The target is a carboxymuconolactone decarboxylase family protein from Cytophagales: MNPRIHPIQKPTNILSWLGFQFIKKELGKITMVAKVIYVRFPKIMMLVKKMLDIKASHSLPEQLILLIQTYVATLNGCQFCMDVAKLRADRKKLDQEKFRQLMVFENSSHYSHGEKAALAYVEEVTKQVSVNDETFGRLKKYWNDRQIIEITYATSVENFLNRMVKPLGIGSDNLCEIHNVS

The starting binder is a nanobody of 125 residues: EVQLVESGGGLVQPGGSLRLSCAASGVTSSDSVMGWFRQAPGKGREFVATHIGIGGNVRTNYADSVKGRFTISRDNAGNSVYLQMNSLRAEDTAVYYCLFQDLSGKRPAGTEAYWGQGTQVTVSS

Folding the sequences together gives this model.
């Protein structure tokens, strides 16, 4: 897949150069997102880093955060976003069976009732923005108010990232292949 | 509204092959999951494989126990899903259920996946 905006191979200023080096260190290559988006608008990279730092300050199980990230990326059809989520789940050595069965989570025995409630909520936020009372009621059975805000934030952050990437035609960077993630 | 009909089950020797088919009717969207679960006697239903289509993108997933032996595929119209099962083992003996889940639009409260009636696969010498 070719991006809709021409990728710039060399950074155009010191900030974009530093960003290229940082991304190469973190992901093993200078990604197409950096070459298309961050090279032209580095302030977005700074914002995304802050958004991810805030997301990382959560009190939720780490597996749930990565499940949310993966589920949103899959629902939005963002190949790059799915690969980043899979790489992070592999680095954290999380339960890979949950990631394999994610799209059928309601019918899987590998998820807690709380995880299913959260994923059903995430689905409605992603697909419809609005959430029906039954789904929210289900969510409240397992998660307190702060946790619900954290789930909502994680969902919103991933939707933001997917909408920055997917419409611009930015596809997979083969991140999972480079890091031997299956 | 959606109806699923499985076929292709049967008796096969260990090491043999079978191809399961699932025909869907009443499907109006290409954004969906189709897949297979199985249930051995005295056990709960377990995940086998999924074929996920969203926005023209396709992903497949497999349970560890079948990875490399089973292949899920879907026809171009998206109305049928297939499970090619190779190198069959006794532990693959189960009723295999086809699953369909719509990923387009709003998911109604209490919406469950659609299931087929099941097709028996028996691996026995």
């Amino acid at each position: 897949m070719n991006p809709r905006i021409h990728p710039i191979q060399k950074p155009t200023n010191i900030l974009s150069w530093l960003g290229f080096q940082f991304i190469k260190k973190e992901l093993g290559k200078i990604t197409m997102v950096a070459k298309v988006i961050y090279v032209r608008f580095p302030k977005i990279m700074m914002l995304v880093k802050k958004m991810l730092d805030i997301k990382a300050s959560h009190s939720l199980p780490e597996q749930l955060i990565l499940l949310i990230q993966t589920y949103v990326a899959t629902l939005n059809g963002c190949q790059f976003c799915m690969d980043v989520a899979k790489l992070r789940a592999d680095r954290k050595k999380l339960d890979q069976e949950k990631f394999r069965q994610l799209m059928v989570f309601e019918n899987s025995s590998h998820y807690s009732h709380g995880e299913k409630a959260a994923l059903a909520y995430v689905e409605e936020v992603t697909k419809q923005v609005s959430v029906n009372d039954e789904t929210f009621g289900r969510l409240k059975k397992y998660w307190n108010d702060r946790q619900i805000i954290e789930i909502t934030y994680a969902t919103s952050v991933e939707n933001f990232l997917n909408r920055m990437v997917k419409p611009l035609g930015i596809g997979s960077d083969n991140l999972c292949e480079i890091h031997n993630v299956s | 509204e959606v109806q699923l009909v499985e076929s292709g089950g049967g008796l096969v020797q260990p090491g043999g092959s079978l191809r399961l088919s699932c025909a869907a009717s009443g499907v109006t969207s290409s954004d969906s999951v189709m897949g297979w679960f199985r249930q051995a006697p005295g056990k709960g239903r377990e995940f086998v494989a999924t074929h996920i289509g969203i926005g023209g993108n396709v992903r497949t997933n497999y349970a560890d126990s079948v990875k490399g032996r089973f292949t899920i595929s879907r026809d171009n119209a998206g109305n049928s899903v297939y499970l090619q099962m190779n190198s069959l083992r006794a532990e693959d003996t189960a009723v295999y259920y086809c699953l369909f889940q719509d990923l387009s639009g709003k998911r109604p409260a209490g919406t469950e996946a659609y299931w087929g009636q099941g097709t028996q696969v028996t691996v026995s010498s």

The site spans several target helices and a loop running from Met103 to Asn107. The nanobody meets that loop with Val33 in CDR1, Thr50 and Ile52 in CDR2, and Leu99, Gln101 and Leu103 in CDR3, helped by framework aromatics. Its CDR2 also reaches the target's Thr74 and Leu75, while CDR3 extends toward Glu123 and Lys127.

Numbering is sequential along each chain and follows no antibody scheme. Every edit is made to the nanobody, starting from the best design so far, the current lead. All structures and outcomes here are predicted by computation, and none is measured.

Round 1 changes Ala113 to Leu in CDR3, which is computed to be unfavorable. The alanine only grazes the target's Asn107, and with leucine the nanobody cannot be placed reliably. There may be too little room for a larger side chain.

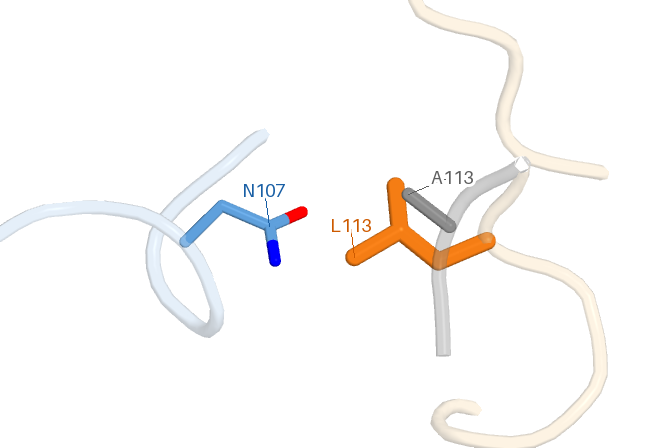
Ala113 to Leu near the target's Asn107, overlaid on the earlier pose, with the old side chain gray, the new one orange and the target blue. These views use one predicted model apiece and draw its polar contacts as dashes; the description keeps to bonds found in a majority of the models.

Round 2 pairs Leu99 to Met with Arg107 to Tyr, both in CDR3, and the computed effect is unfavorable. In the current lead, Leu99 rests against the target's Val104 and Asn107, and Arg107 forms a salt bridge with its Glu123. Tyrosine cannot supply that charge, but the variant has no dependable pose, and either edit could be responsible.

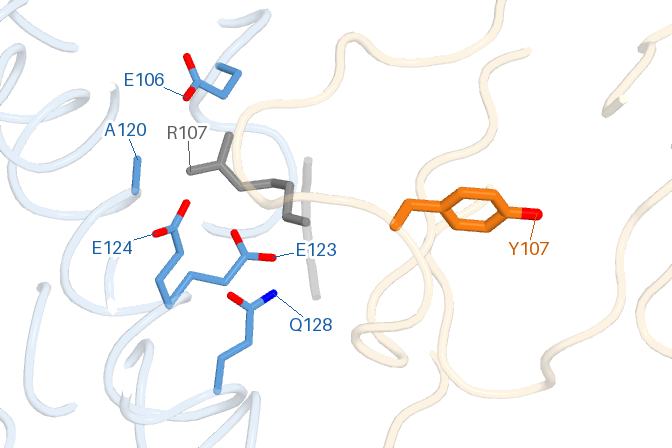
Arg107 to Tyr, with the target's Glu106, Glu123 and Glu124.

In round 3, Leu103 to Glu and Gly105 to Asn in CDR3 are together computed to be unfavorable. Leu103 lies against the target's Met103 and makes a backbone hydrogen bond to its Lys127, while Gly105 skims the target's Lys127 and Gln128. The variant's placement is uncertain. A charge beside the greasy methionine could be costly, as could losing glycine's flexibility.

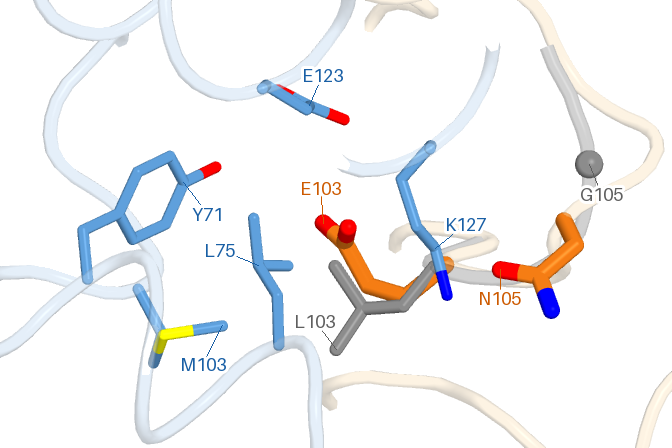
Leu103 to Glu and Gly105 to Asn, overlaid on the earlier pose near the target's Met103 and Lys127.

Round 4 combines Arg59 to Gln in CDR2 with Arg107 to Met, and is computed to be unfavorable. Arg59 touches the target's Met82 and pairs with its Asp83, so both edits take the charge out of a salt bridge. That may explain the result, though no trustworthy complex emerges to confirm it.

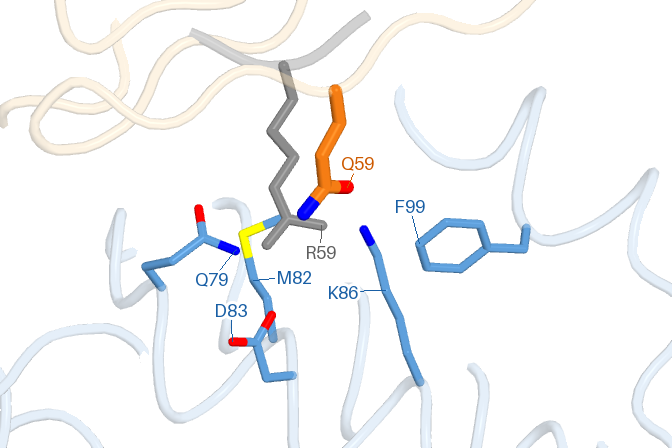
Arg59 to Gln beside the target's Gln79, Met82 and Asp83.

Round 5 tries Arg107 to Gln and Ala109 to Tyr in CDR3, and the prediction is unfavorable. Glutamine cannot keep the salt bridge to the target's Glu123, and tyrosine adds bulk where alanine meets its Glu134. The new contacts are unknown because the pose is unreliable. The starting design remains the current lead.

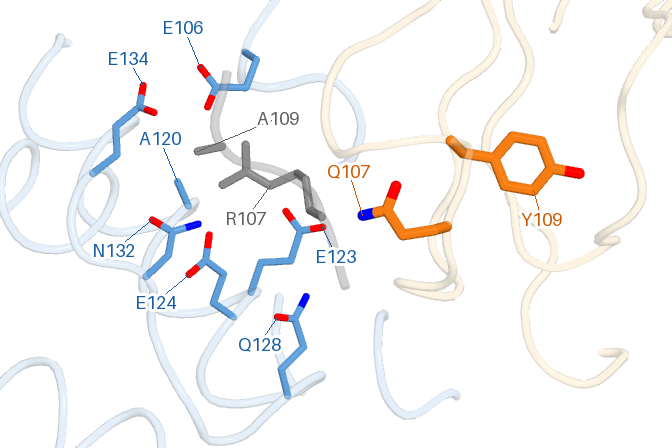
Arg107 to Gln and Ala109 to Tyr, overlaid on the earlier pose near the target's Glu123 and Glu134.

Round 6 brings Ser104 to Gly and Thr111 to Lys in CDR3. The pair is computed to be favorable and enters the current lead. Neither position holds a steady target contact before or after, and the binder's Leu99 slips off the target's Asn107, so the contacts do not explain the gain.

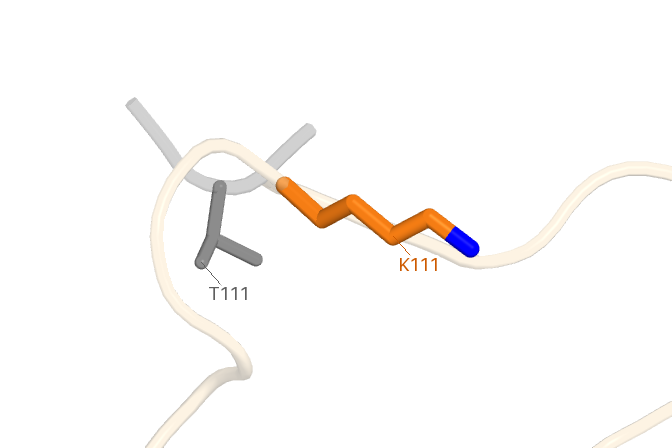
Thr111 to Lys, with no target residue near enough to draw.

Round 7 changes Ile52 to Thr and Arg59 to Met in CDR2. This is computed to be favorable, and both edits carry forward. Threonine keeps isoleucine's contact with the target's Met103. Where arginine leaned on the target's Met82, methionine lies against its Thr74 and Met103, and the binder's Gly55 gains a backbone hydrogen bond to the target's Lys166. A flexible nonpolar chain plausibly suits this patch, though the edits are not tested separately.

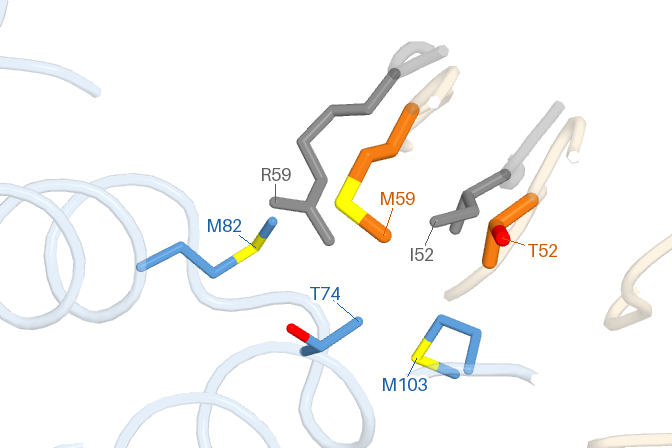
Arg59 to Met and Ile52 to Thr among the target's Thr74, Met82 and Met103.

In round 8, Thr50 to Ser in CDR2 and Gly105 to Arg are computed to be neutral, so the current lead stands. Serine gives up threonine's packing on the target's Val104 and only brushes its Arg100. Gly105 by now has a backbone hydrogen bond to the target's Lys127; arginine instead lies along that lysine and hydrogen bonds to the target's Asn76 and Thr126 backbone. The binder's Val33 also shifts from the target's Met103 to Val104. Gains and losses may cancel.

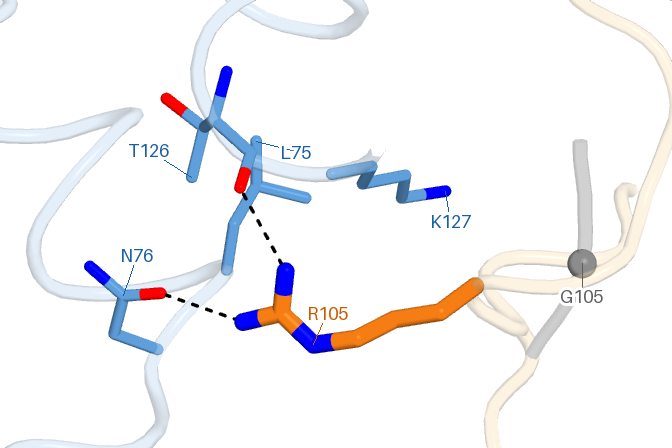
Gly105 to Arg with the target's Asn76, Thr126 and Lys127.

Round 9 makes the CDR3 edits Gly105 to Val and Lys106 to Ser, with essentially no computed change, and neither is kept. The backbone hydrogen bond to the target's Lys127 goes, as does the packing against its Gln128, suggesting that these contacts contribute little.

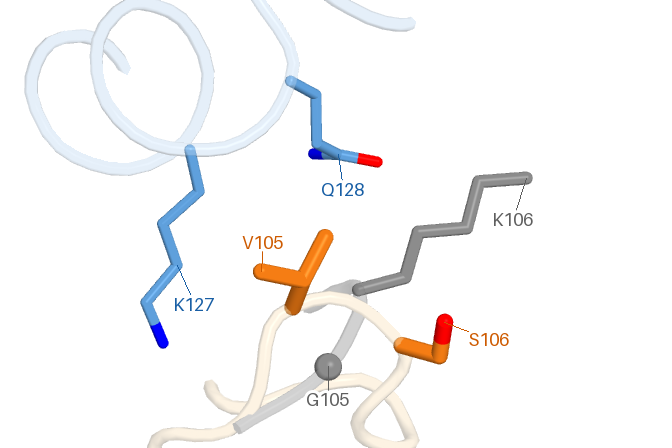
Lys106 to Ser and Gly105 to Val beside the target's Lys127 and Gln128.

Round 10 changes Ile54 to Gln in CDR2 and is computed to be strongly unfavorable. Isoleucine sits against the target's Thr74 and Leu75, whereas the variant finds no convincing placement. As a lone edit, this pins the loss on position 54. A polar amide is probably a poor substitute for a branched hydrocarbon on that surface.

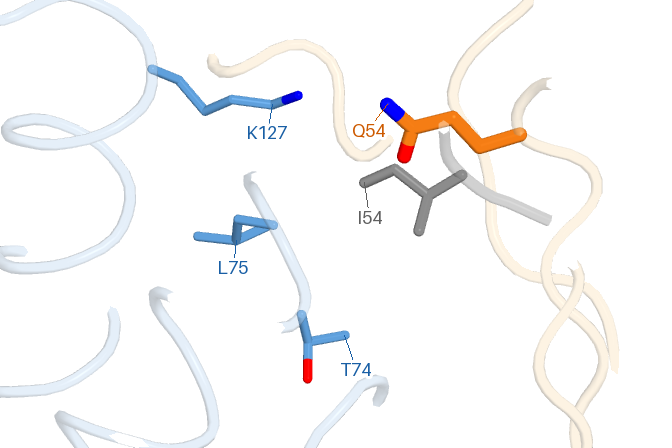
Ile54 to Gln next to the target's Thr74 and Leu75.

Round 11 couples Val58 to Ala with Met59 to Arg in CDR2, and the pair is computed to be unfavorable. Position 58 has no lasting target contact either way. The restored arginine leaves the target's Thr74 and Met103 for Met82, and the binder's Gly55 and Asn57 lose their hydrogen bonds to the target's Lys166 and Gly77. This mirrors round 7 and points toward methionine, although the alanine may contribute.

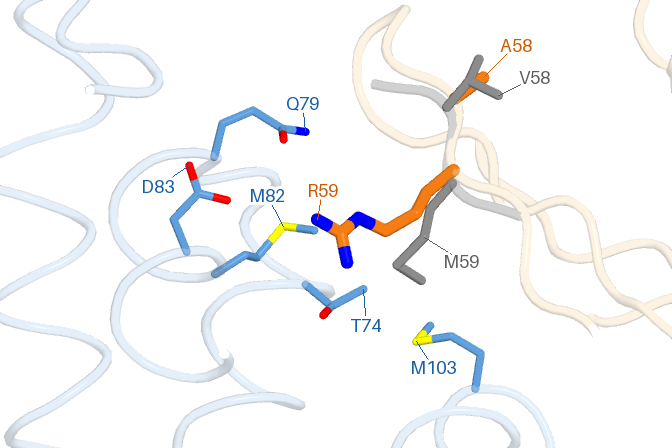
Met59 to Arg and Val58 to Ala, with the target's Thr74, Met82, Asp83 and Met103.

For round 12, Gly55 to Tyr in CDR2 and Leu99 to Ser give an unfavorable prediction. Tyrosine meets the target's Asn76, but the backbone bond to its Lys166 disappears. Leu99, which at this stage touches the target's Val104 and Asn107 again, gives way to a serine that holds neither. The binder's Ile54 also loses the target's Thr74, and Met59 loses the target's Met103, so looser packing is a likely cause.

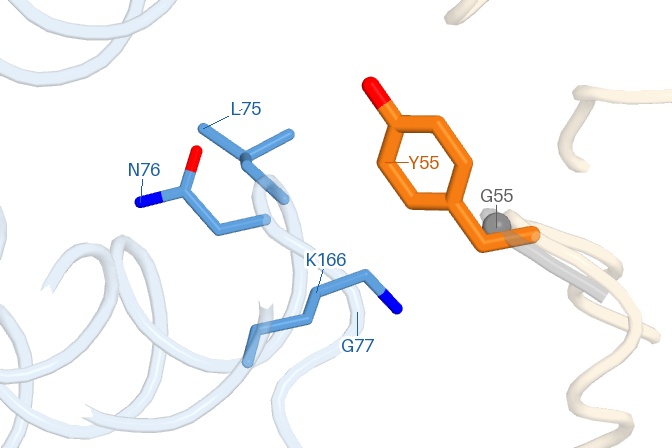
Gly55 to Tyr near the target's Asn76 and Lys166.

Round 13 tests Thr52 to Met with Leu99 to Glu, and is computed to be strongly unfavorable. The old side chains cover the target's Met103, Val104 and Asn107, and the variant cannot be positioned with confidence. Burying a charge against valine could be to blame, as could crowding from the longer methionine.

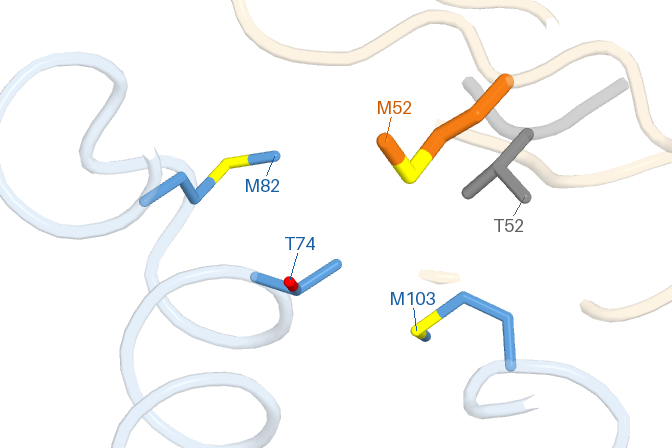
Thr52 to Met among the target's Thr74, Met82 and Met103.

Round 14 changes Glu112 to Arg in CDR3, which is computed to be favorable and joins the current lead. Glutamate had no stable partner. Arginine hydrogen bonds to the target's Tyr71 and forms a salt bridge with its Glu123, despite sitting near its positive Lys127. The binder's Ala109 also settles onto the target's Phe105 and Glu106. Reversing the charge plausibly suits these nearby acids.

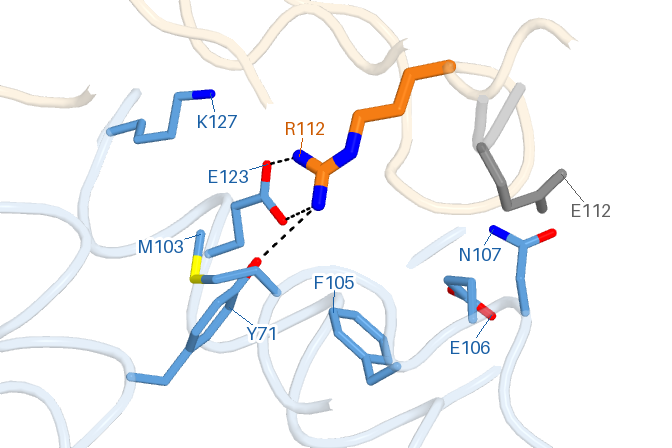
Glu112 to Arg with the target's Tyr71, Glu123 and Lys127.

Round 15 takes Arg112 to His and is computed to be neutral, so arginine stays. Histidine makes no steady contact, Leu99 loses the target's Val104, and Ala109 leaves its Phe105 and Glu106. In exchange, the binder's Pro108 meets the target's Glu124, and the Ala109 backbone bonds to its Glu123. Perhaps this rearrangement compensates, or perhaps removing glutamate matters more than adding arginine.

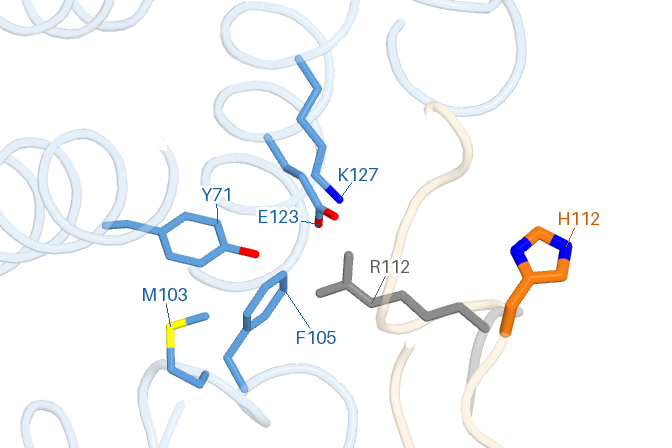
Arg112 to His near the target's Tyr71, Phe105 and Glu123.

In round 16, Ala109 to Asn and Gly110 to Asp in CDR3 are computed to make little difference and are not adopted. Alanine's packing on the target's Phe105 and Glu106 is lost, along with glycine's faint touch on Glu106, while the binder's Gln101 gains contact with the target's Val104. These two binder positions appear tolerant.

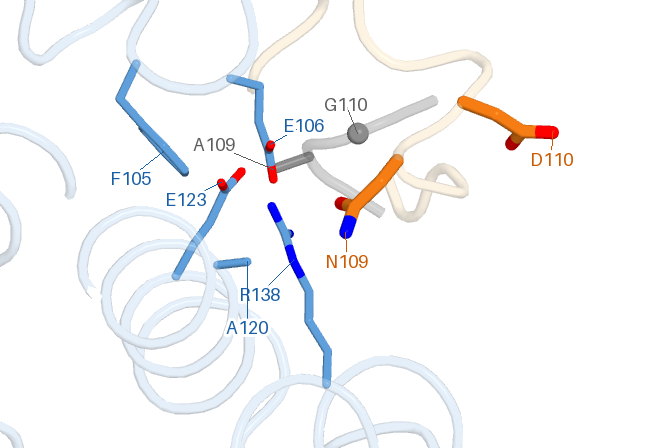
Ala109 to Asn and Gly110 to Asp, with the target's Phe105 and Glu106.

The best design overall comes from round 14 and carries Ile52 to Thr, Arg59 to Met, Ser104 to Gly, Thr111 to Lys and Glu112 to Arg. It is computed to be far more favorable than the start, with a moderately confident interface.

Its sequence is: EVQLVESGGGLVQPGGSLRLSCAASGVTSSDSVMGWFRQAPGKGREFVATHTGIGGNVMTNYADSVKGRFTISRDNAGNSVYLQMNSLRAEDTAVYYCLFQDLGGKRPAGKRAYWGQGTQVTVSS

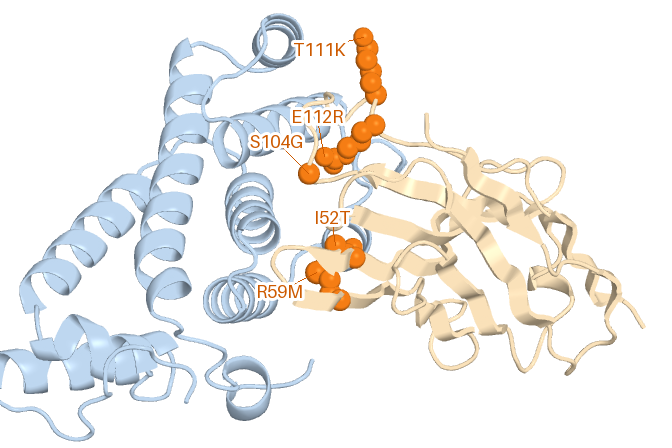
The whole final complex, with the target pale blue, the binder pale orange and the side chains that differ from the start as orange spheres.

The predictions favor a binder that covers the target's Thr74, Leu75, Met103 and Val104 with mostly nonpolar side chains. The clearest case is the binder's Ile54. Paired edits also support methionine at 59, leucine at 99 and 103, and a compact threonine at 52. Framework residues Phe37, Phe47 and Trp115 complete this surface, though they go untested.

Near the target's Glu123, the predictions prefer arginine or histidine to glutamate at binder position 112. The binder's Lys111 pairs with the target's Glu134 in the final model, but its own contribution is never isolated. Binder positions 105, 106, 109 and 110 accept some substitutions without predicted benefit.

The changes to avoid in the binder are glutamine at 54 and leucine at 113 and, less certainly, polar or acidic residues at 99 and 103. Replacing its Arg107 also fares poorly, though always alongside another edit, and that residue is absent from the final interface. Overall, the predictions favor keeping the nonpolar patch closely packed and matching charge at its acidic edge.